Side-chain changes in a minibinder against a Bacteroidota nicotinic acid mononucleotide adenyltransferase

An arginine set among aromatic side chains is the most distinctive residue of this site on nicotinic acid mononucleotide adenyltransferase from Bacteroidota. It lies on a strand, and a hydrophobic helix and several loops complete the surface offered to a helical binder of 90 residues. All structures and binding effects described here are computed, and should be taken as plausible estimates rather than measurements.

Target sequence: MKTMINLVVVGFLMAFGAQAQSTSVYEKVGDQIKVTRYFENSDQVKEVGFFKDGKSHGQWTEYSASGEIRVEATYVEGKKEGAWFVWSDDRKTLHEVNYQANSIANHREWSLAQENLRVEK

Starting binder: MSARERLQELVERGEFSPEDKETLEGFFVEAVFAAMGDPEAFRRTIAKARNLLRELKPDDPEFVEEFVEAFAATAREAGRALAEALRRRR

Each variant is made from, and compared with, the best design so far, called the incumbent. Changes are always in the binder, and target residues are marked as such.

1. Q8A+A78L alters Q8 in the first helix, which rests against target A15, and A78 in the fourth, which grazes target V8. The modelled interface is about as good as before, so the starting design stays. A8 still meets target A15, while L78 finds no lasting partner. Binder F33 and L82 gain target L7, but L82 loses target I5 and L86 loses target M1, an exchange that may balance out.

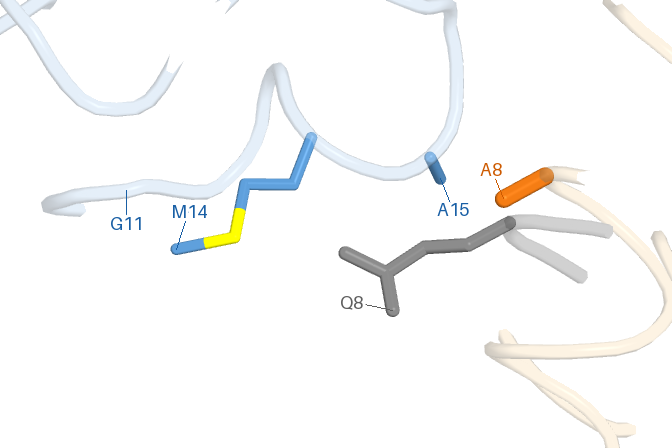
Q8A near target G11, M14 and A15, with the old side chain gray, the new one orange and target residues blue. These views use one predicted model apiece and draw its polar contacts as dashes; the discussion ignores those that don't recur across predictions.

2. F27W+E30Q changes the second helix, where F27 lies against target D53 and G54 and E30 brushes those residues and target I33. The variant is predicted to bind more weakly and is dropped. It cannot be placed reliably. Tryptophan may be too bulky beside this loop, although the two changes cannot be separated.

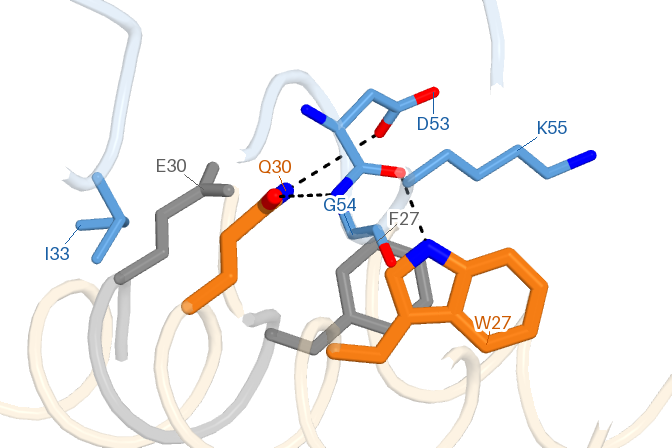
F27W+E30Q with target I33, D53, G54 and K55.

3. F33Y+F67Y adds hydroxyls to F33, which touches target I5, K28 and I33, and to F67 in the fourth helix, which just reaches target F16. The modelled interface deteriorates, and neither change is kept. The binder's position becomes uncertain; burying either hydroxyl without a hydrogen-bond partner could be the cost.

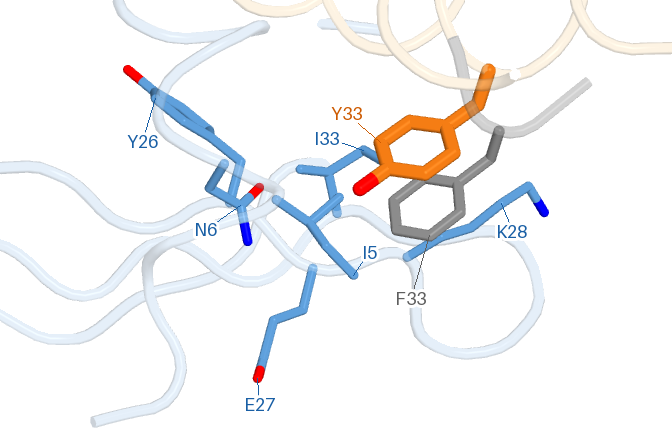
F33Y with target I5, Y26, K28 and I33.

4. Q8A, now alone, shortens the glutamine beside target A15. Predicted binding is essentially unchanged, and the incumbent stands. The alanine makes only a glancing contact with target A15, which suggests that the longer side chain contributes little.

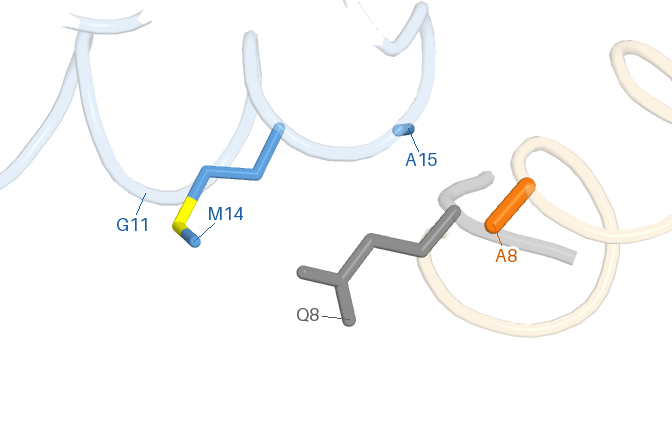
Q8A beside target G11, M14 and A15.

5. V11L+K48R enlarges V11 in the first helix, which contacts target A15 and F16, and replaces K48 in the third, which forms a salt bridge with target D53. The modelled interaction is about as strong, and the variant is not adopted. Both changes conserve the side chain's character, but the predicted pose is unreliable, so this is weak evidence that they are tolerated.

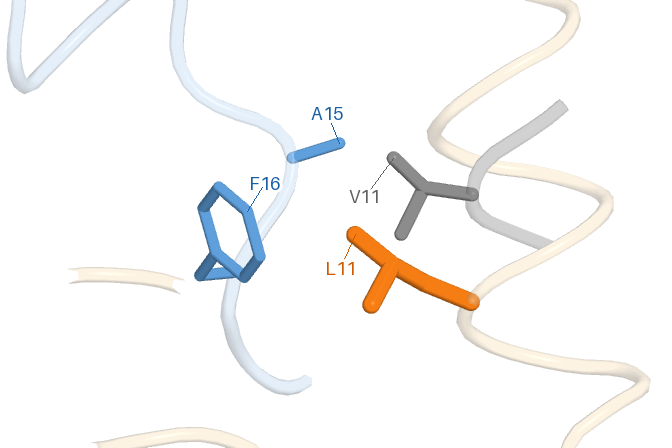
V11L with target A15 and F16.

6. Q8N shortens the amide side chain facing target A15 by one carbon. There is no appreciable change in predicted binding, so Q8 remains. The asparagine touches target A15 and hydrogen-bonds to its backbone. The bond may gain little because water can satisfy the same groups.

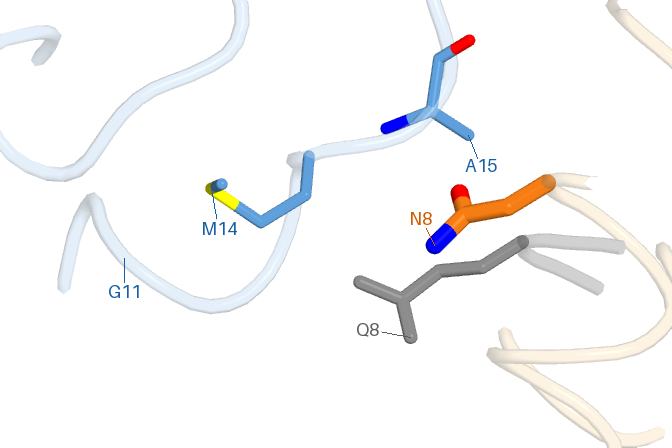
Q8N near target G11, M14 and A15.

7. E30I puts a branched hydrocarbon in place of the glutamate that skims target I33, D53 and G54. The modelled interaction gets weaker, and the change is discarded. No dependable pose emerges. Isoleucine branches close to the backbone, which may be awkward at this point on the helix.

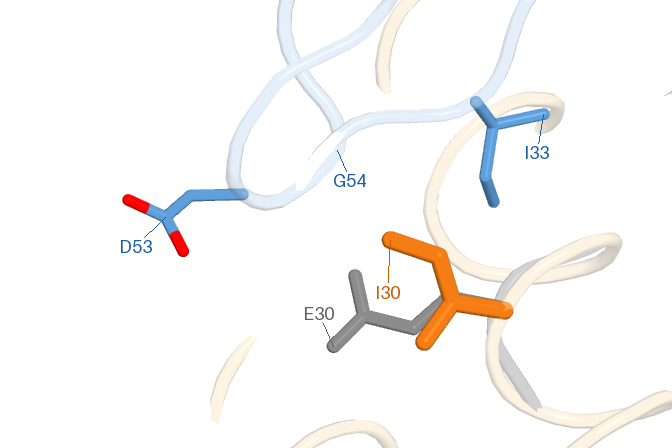
E30I, laid onto the earlier design's pose, with target I33, D53 and G54.

8. E25Q neutralizes a second-helix glutamate that touches target L13, hydrogen-bonds to target Y26 and forms a salt bridge with the site's arginine, target R37. Binding is predicted to weaken, so E25 stays. The variant has no well-defined placement. Since glutamine is almost the same size, the lost negative charge is the likeliest cause.

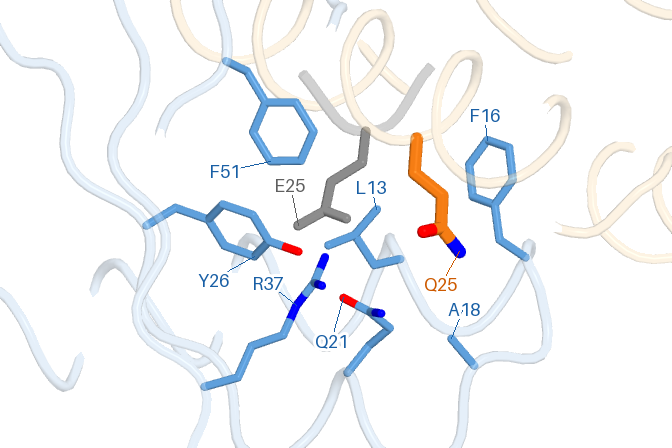
E25Q among target L13, F16, Y26, R37 and F51.

9. V29L lengthens a second-helix valine seated against target Y26 and I33. The modelled interface deteriorates, and valine is retained. With no trustworthy pose to inspect, one can only infer that the space against these strands is too tight for leucine.

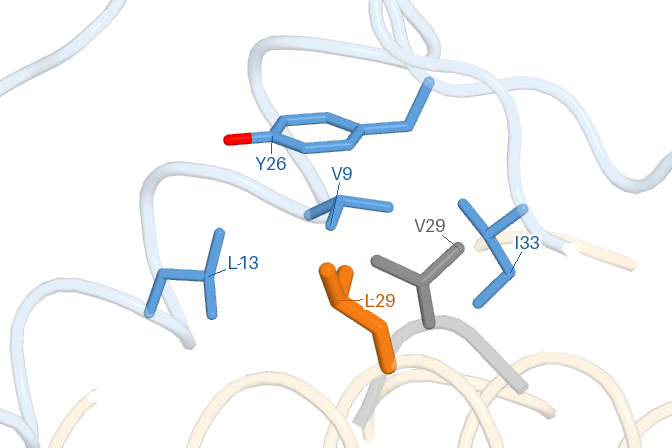
V29L with target V9, L13, Y26 and I33.

10. R4Q+E25D replaces R4 in the first helix, which grazes target G11, and shortens the glutamate bonded to target Y26 and R37. This pair is predicted to bind more weakly and is set aside. The binding geometry is left unresolved. Aspartate keeps the charge but may not reach both partners, though R4Q could also contribute.

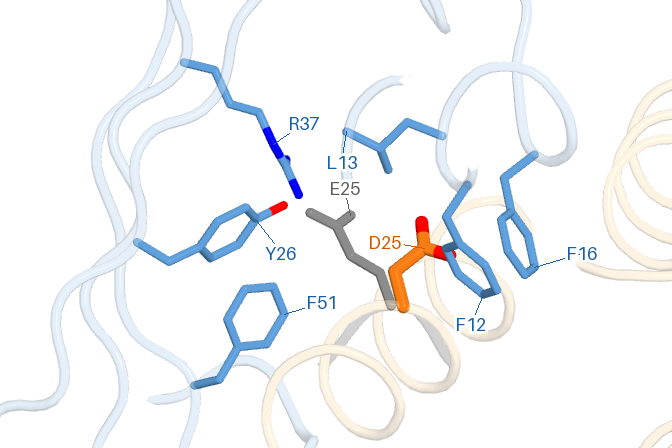
E25D, laid onto the earlier design's pose, with target F16, Y26, R37 and F51.

11. T23N changes a second-helix threonine that lightly touches target G54 and K55. The modelled interface improves, and the variant becomes the incumbent. N23 settles against target K55, while binder F27 gains contact with that lysine and a backbone-to-backbone hydrogen bond with target G54. Binder E25 also reaches target F16. A closer fit along the loop apparently outweighs the losses: binder F27 and K48 part from target D53, and L86 from target M1.

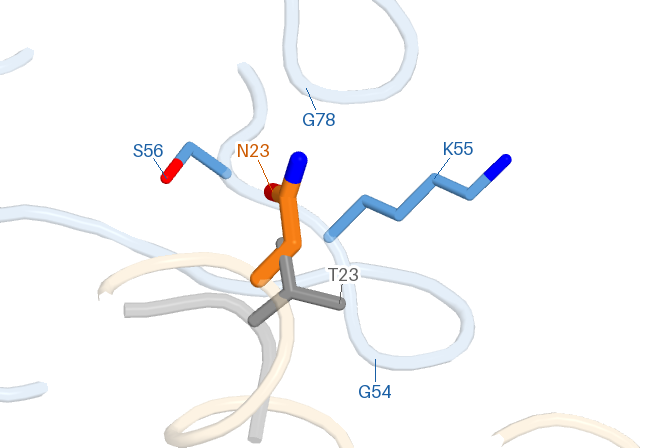
T23N with target G54, K55, S56 and G78.

12. E22R+E25I removes both second-helix glutamates that pair with target R37. E22 also touches target F51 and W60, while E25 meets target F12, F16 and F51 and hydrogen-bonds to target Y26. The modelled interaction gets weaker, leaving the incumbent in place. R22 has no stable contact, and I25 keeps only target F16. New contacts elsewhere with target F12 and L13 seem unable to repay leaving the arginine without an acidic partner.

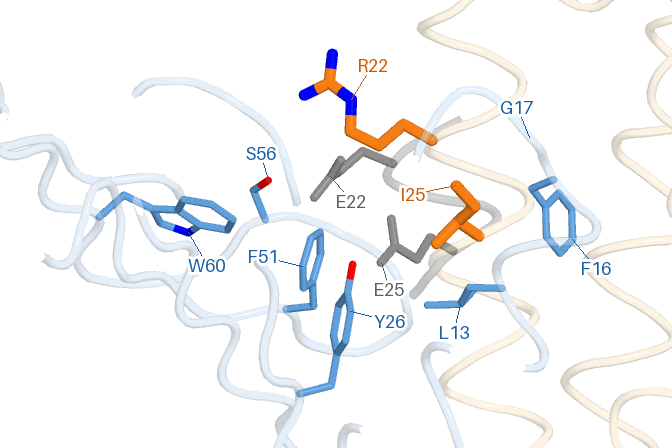
E22R+E25I with target F16, Y26, F51, S56 and W60.

13. E25K+F28Y reverses the charge facing target R37 and adds a hydroxyl to F28, which lies against target F12 and F16 from the second helix. The variant is predicted to bind far more weakly and is rejected. No credible pose is found. Repulsion between lysine and arginine is a plausible cause, perhaps compounded by a polar group among the phenylalanines.

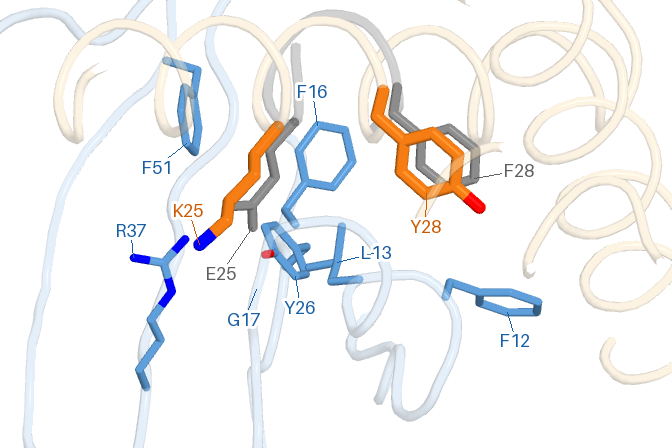
E25K+F28Y with target F12, F16, Y26 and R37.

14. R4A+E30L trims R4, in marginal contact with target G11 and F12, and replaces E30, now hydrogen-bonded to the backbone of target G54. Tighter binding is predicted, and both changes are carried forward. A4 merely brushes target L13, whereas L30 lies against target I33 and D53, and binder N23 gains a hydrogen bond to the backbone of target G78. Leucine, branching farther out than isoleucine, may fit where E30I did not, but its share is not isolated from that of R4A.

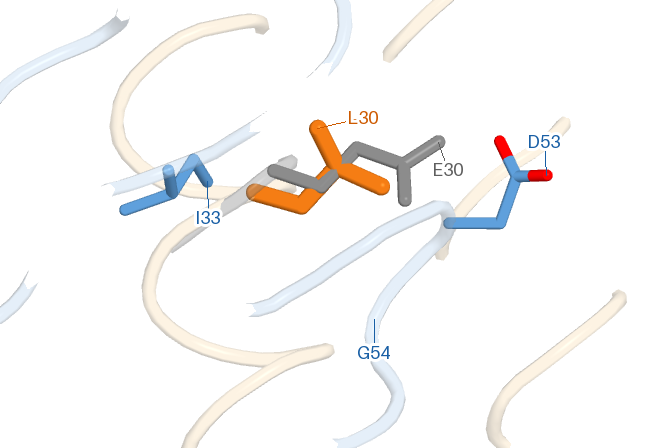
E30L with target I33, D53 and G54.

15. E25D+L30F shortens the glutamate held by target Y26 and R37 and enlarges the leucine against target I33 and D53. The modelled interface deteriorates sharply, so the incumbent is kept. The complex cannot be modelled with confidence. Both variants containing aspartate at 25 fare poorly, consistent with insufficient reach, and the ring at 30 may add crowding.

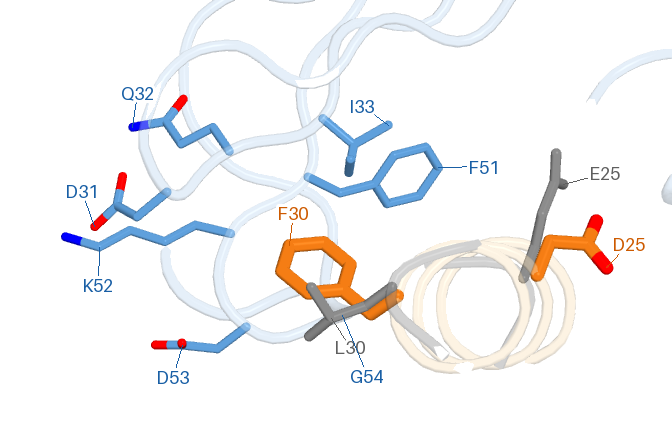
E25D+L30F with target I33, F51, D53 and G54.

16. V29A reduces the side chain against target Y26 and I33 to a methyl group. Predicted binding is weaker, and the change is not retained. A29 still touches both residues, but the binder shifts: its V11 loses target A15 and its L24 loses target F16. Together with V29L, this suggests that valine is the size that seats the helix.

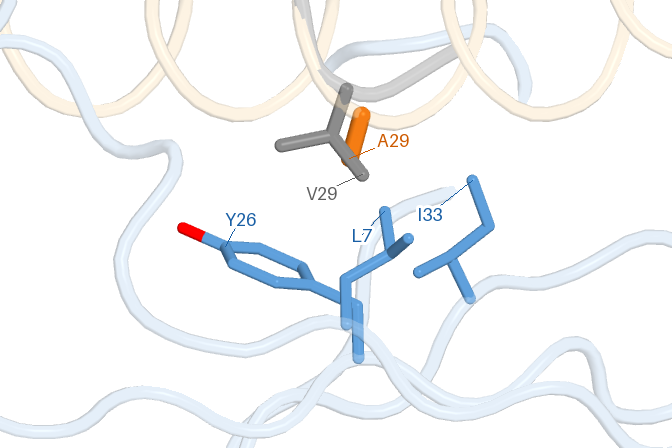
V29A with target L7, Y26 and I33.

17. L52Y replaces a third-helix leucine that has no persistent contact with the target. The modelled interaction gets stronger, making this variant the incumbent. Y52 reaches target K55, and binder K48 recovers its salt bridge with target D53, although binder F67 loses target F16. The longer aromatic side chain probably gives the lysine a surface to lie along.

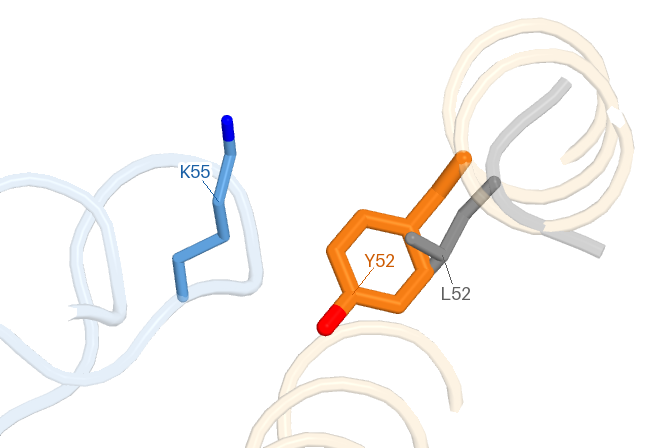
L52Y beside target K55.

18. E12R reverses the charge of a first-helix residue that stands clear of the target. The modelled interface neither improves nor deteriorates appreciably, and E12 stays. The arginine likewise finds no steady partner, which probably explains the indifference.

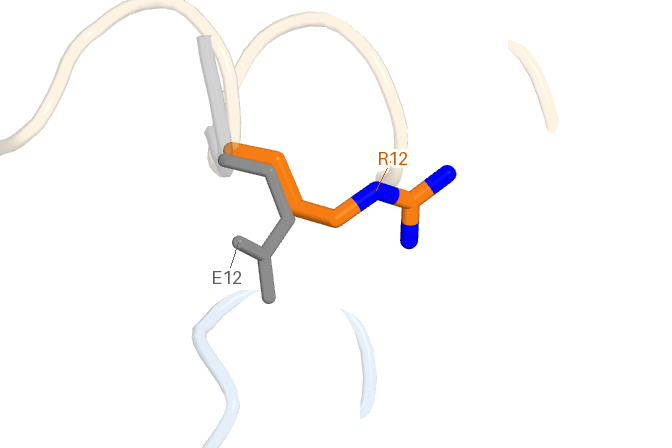
E12R, with no target residue close enough to be drawn.

19. E19D+E22Q alters two second-helix acids: E19 touches and forms a salt bridge with target K80, and E22 pairs with target R37 while contacting target F51 and W60. The variant is predicted to bind more tightly, and both changes are kept. D19 preserves its salt bridge and adds a hydrogen bond to target Y75. Q22 gives up the arginine but keeps its aromatic neighbours and hydrogen-bonds to target S56 and Y75. Elsewhere, binder E25, F67 and L82 regain target F51, F16 and I5, respectively. The new polar network plausibly explains the gain, though neither change can be credited alone.

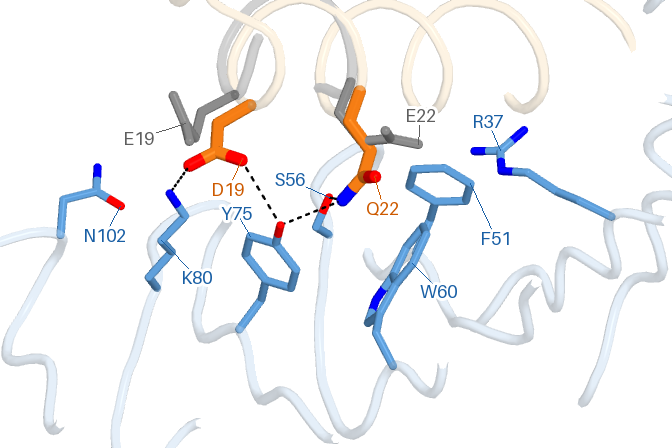
E19D+E22Q with target R37, F51, S56, W60, Y75 and K80.

The best design overall carries R4A+E19D+E22Q+T23N+E30L+L52Y. It is predicted to bind far more tightly than the starting design, and its interface is modelled with confidence.

Final binder: MSAAERLQELVERGEFSPDDKQNLEGFFVLAVFAAMGDPEAFRRTIAKARNYLRELKPDDPEFVEEFVEAFAATAREAGRALAEALRRRR

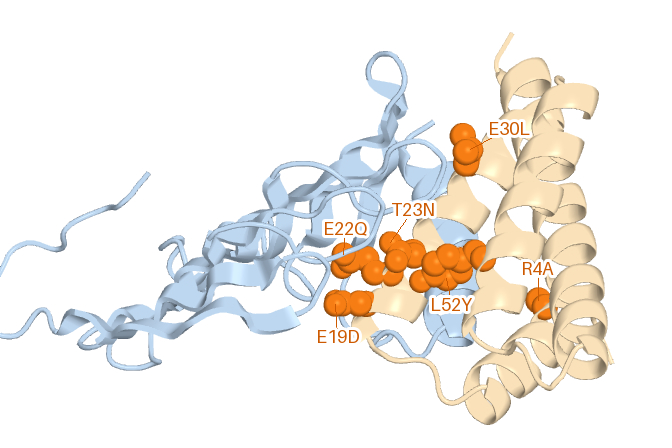
The final complex, with the target pale blue, the binder pale orange and side chains that differ from the start as orange spheres.

The predictions favor an interface carried by the binder's second helix, with glutamate at 25 reaching target R37 and Y26. Every variant that neutralizes, shortens or reverses this residue is predicted to bind more weakly, although only E25Q tests it alone. Hydrophobic side chains surround this anchor: valine at 29, where both leucine and alanine fare worse, leucine at 30 against target I33, and phenylalanines at 28 and 33 against the target's helix and strands, respectively.

Along the target's loops, the models favor aspartate at 19 for target K80 and Y75, glutamine at 22 and asparagine at 23 for hydrogen bonds around target S56, and phenylalanine at 27 and tyrosine at 52 against target K55. Positions 8 and 12 appear to matter little. The predictions argue against isoleucine at 30 and, less certainly because these changes came in pairs, against positive charges facing target R37, bulkier side chains at 27 and 30, and hydroxyls on the phenylalanines at 28, 33 and 67.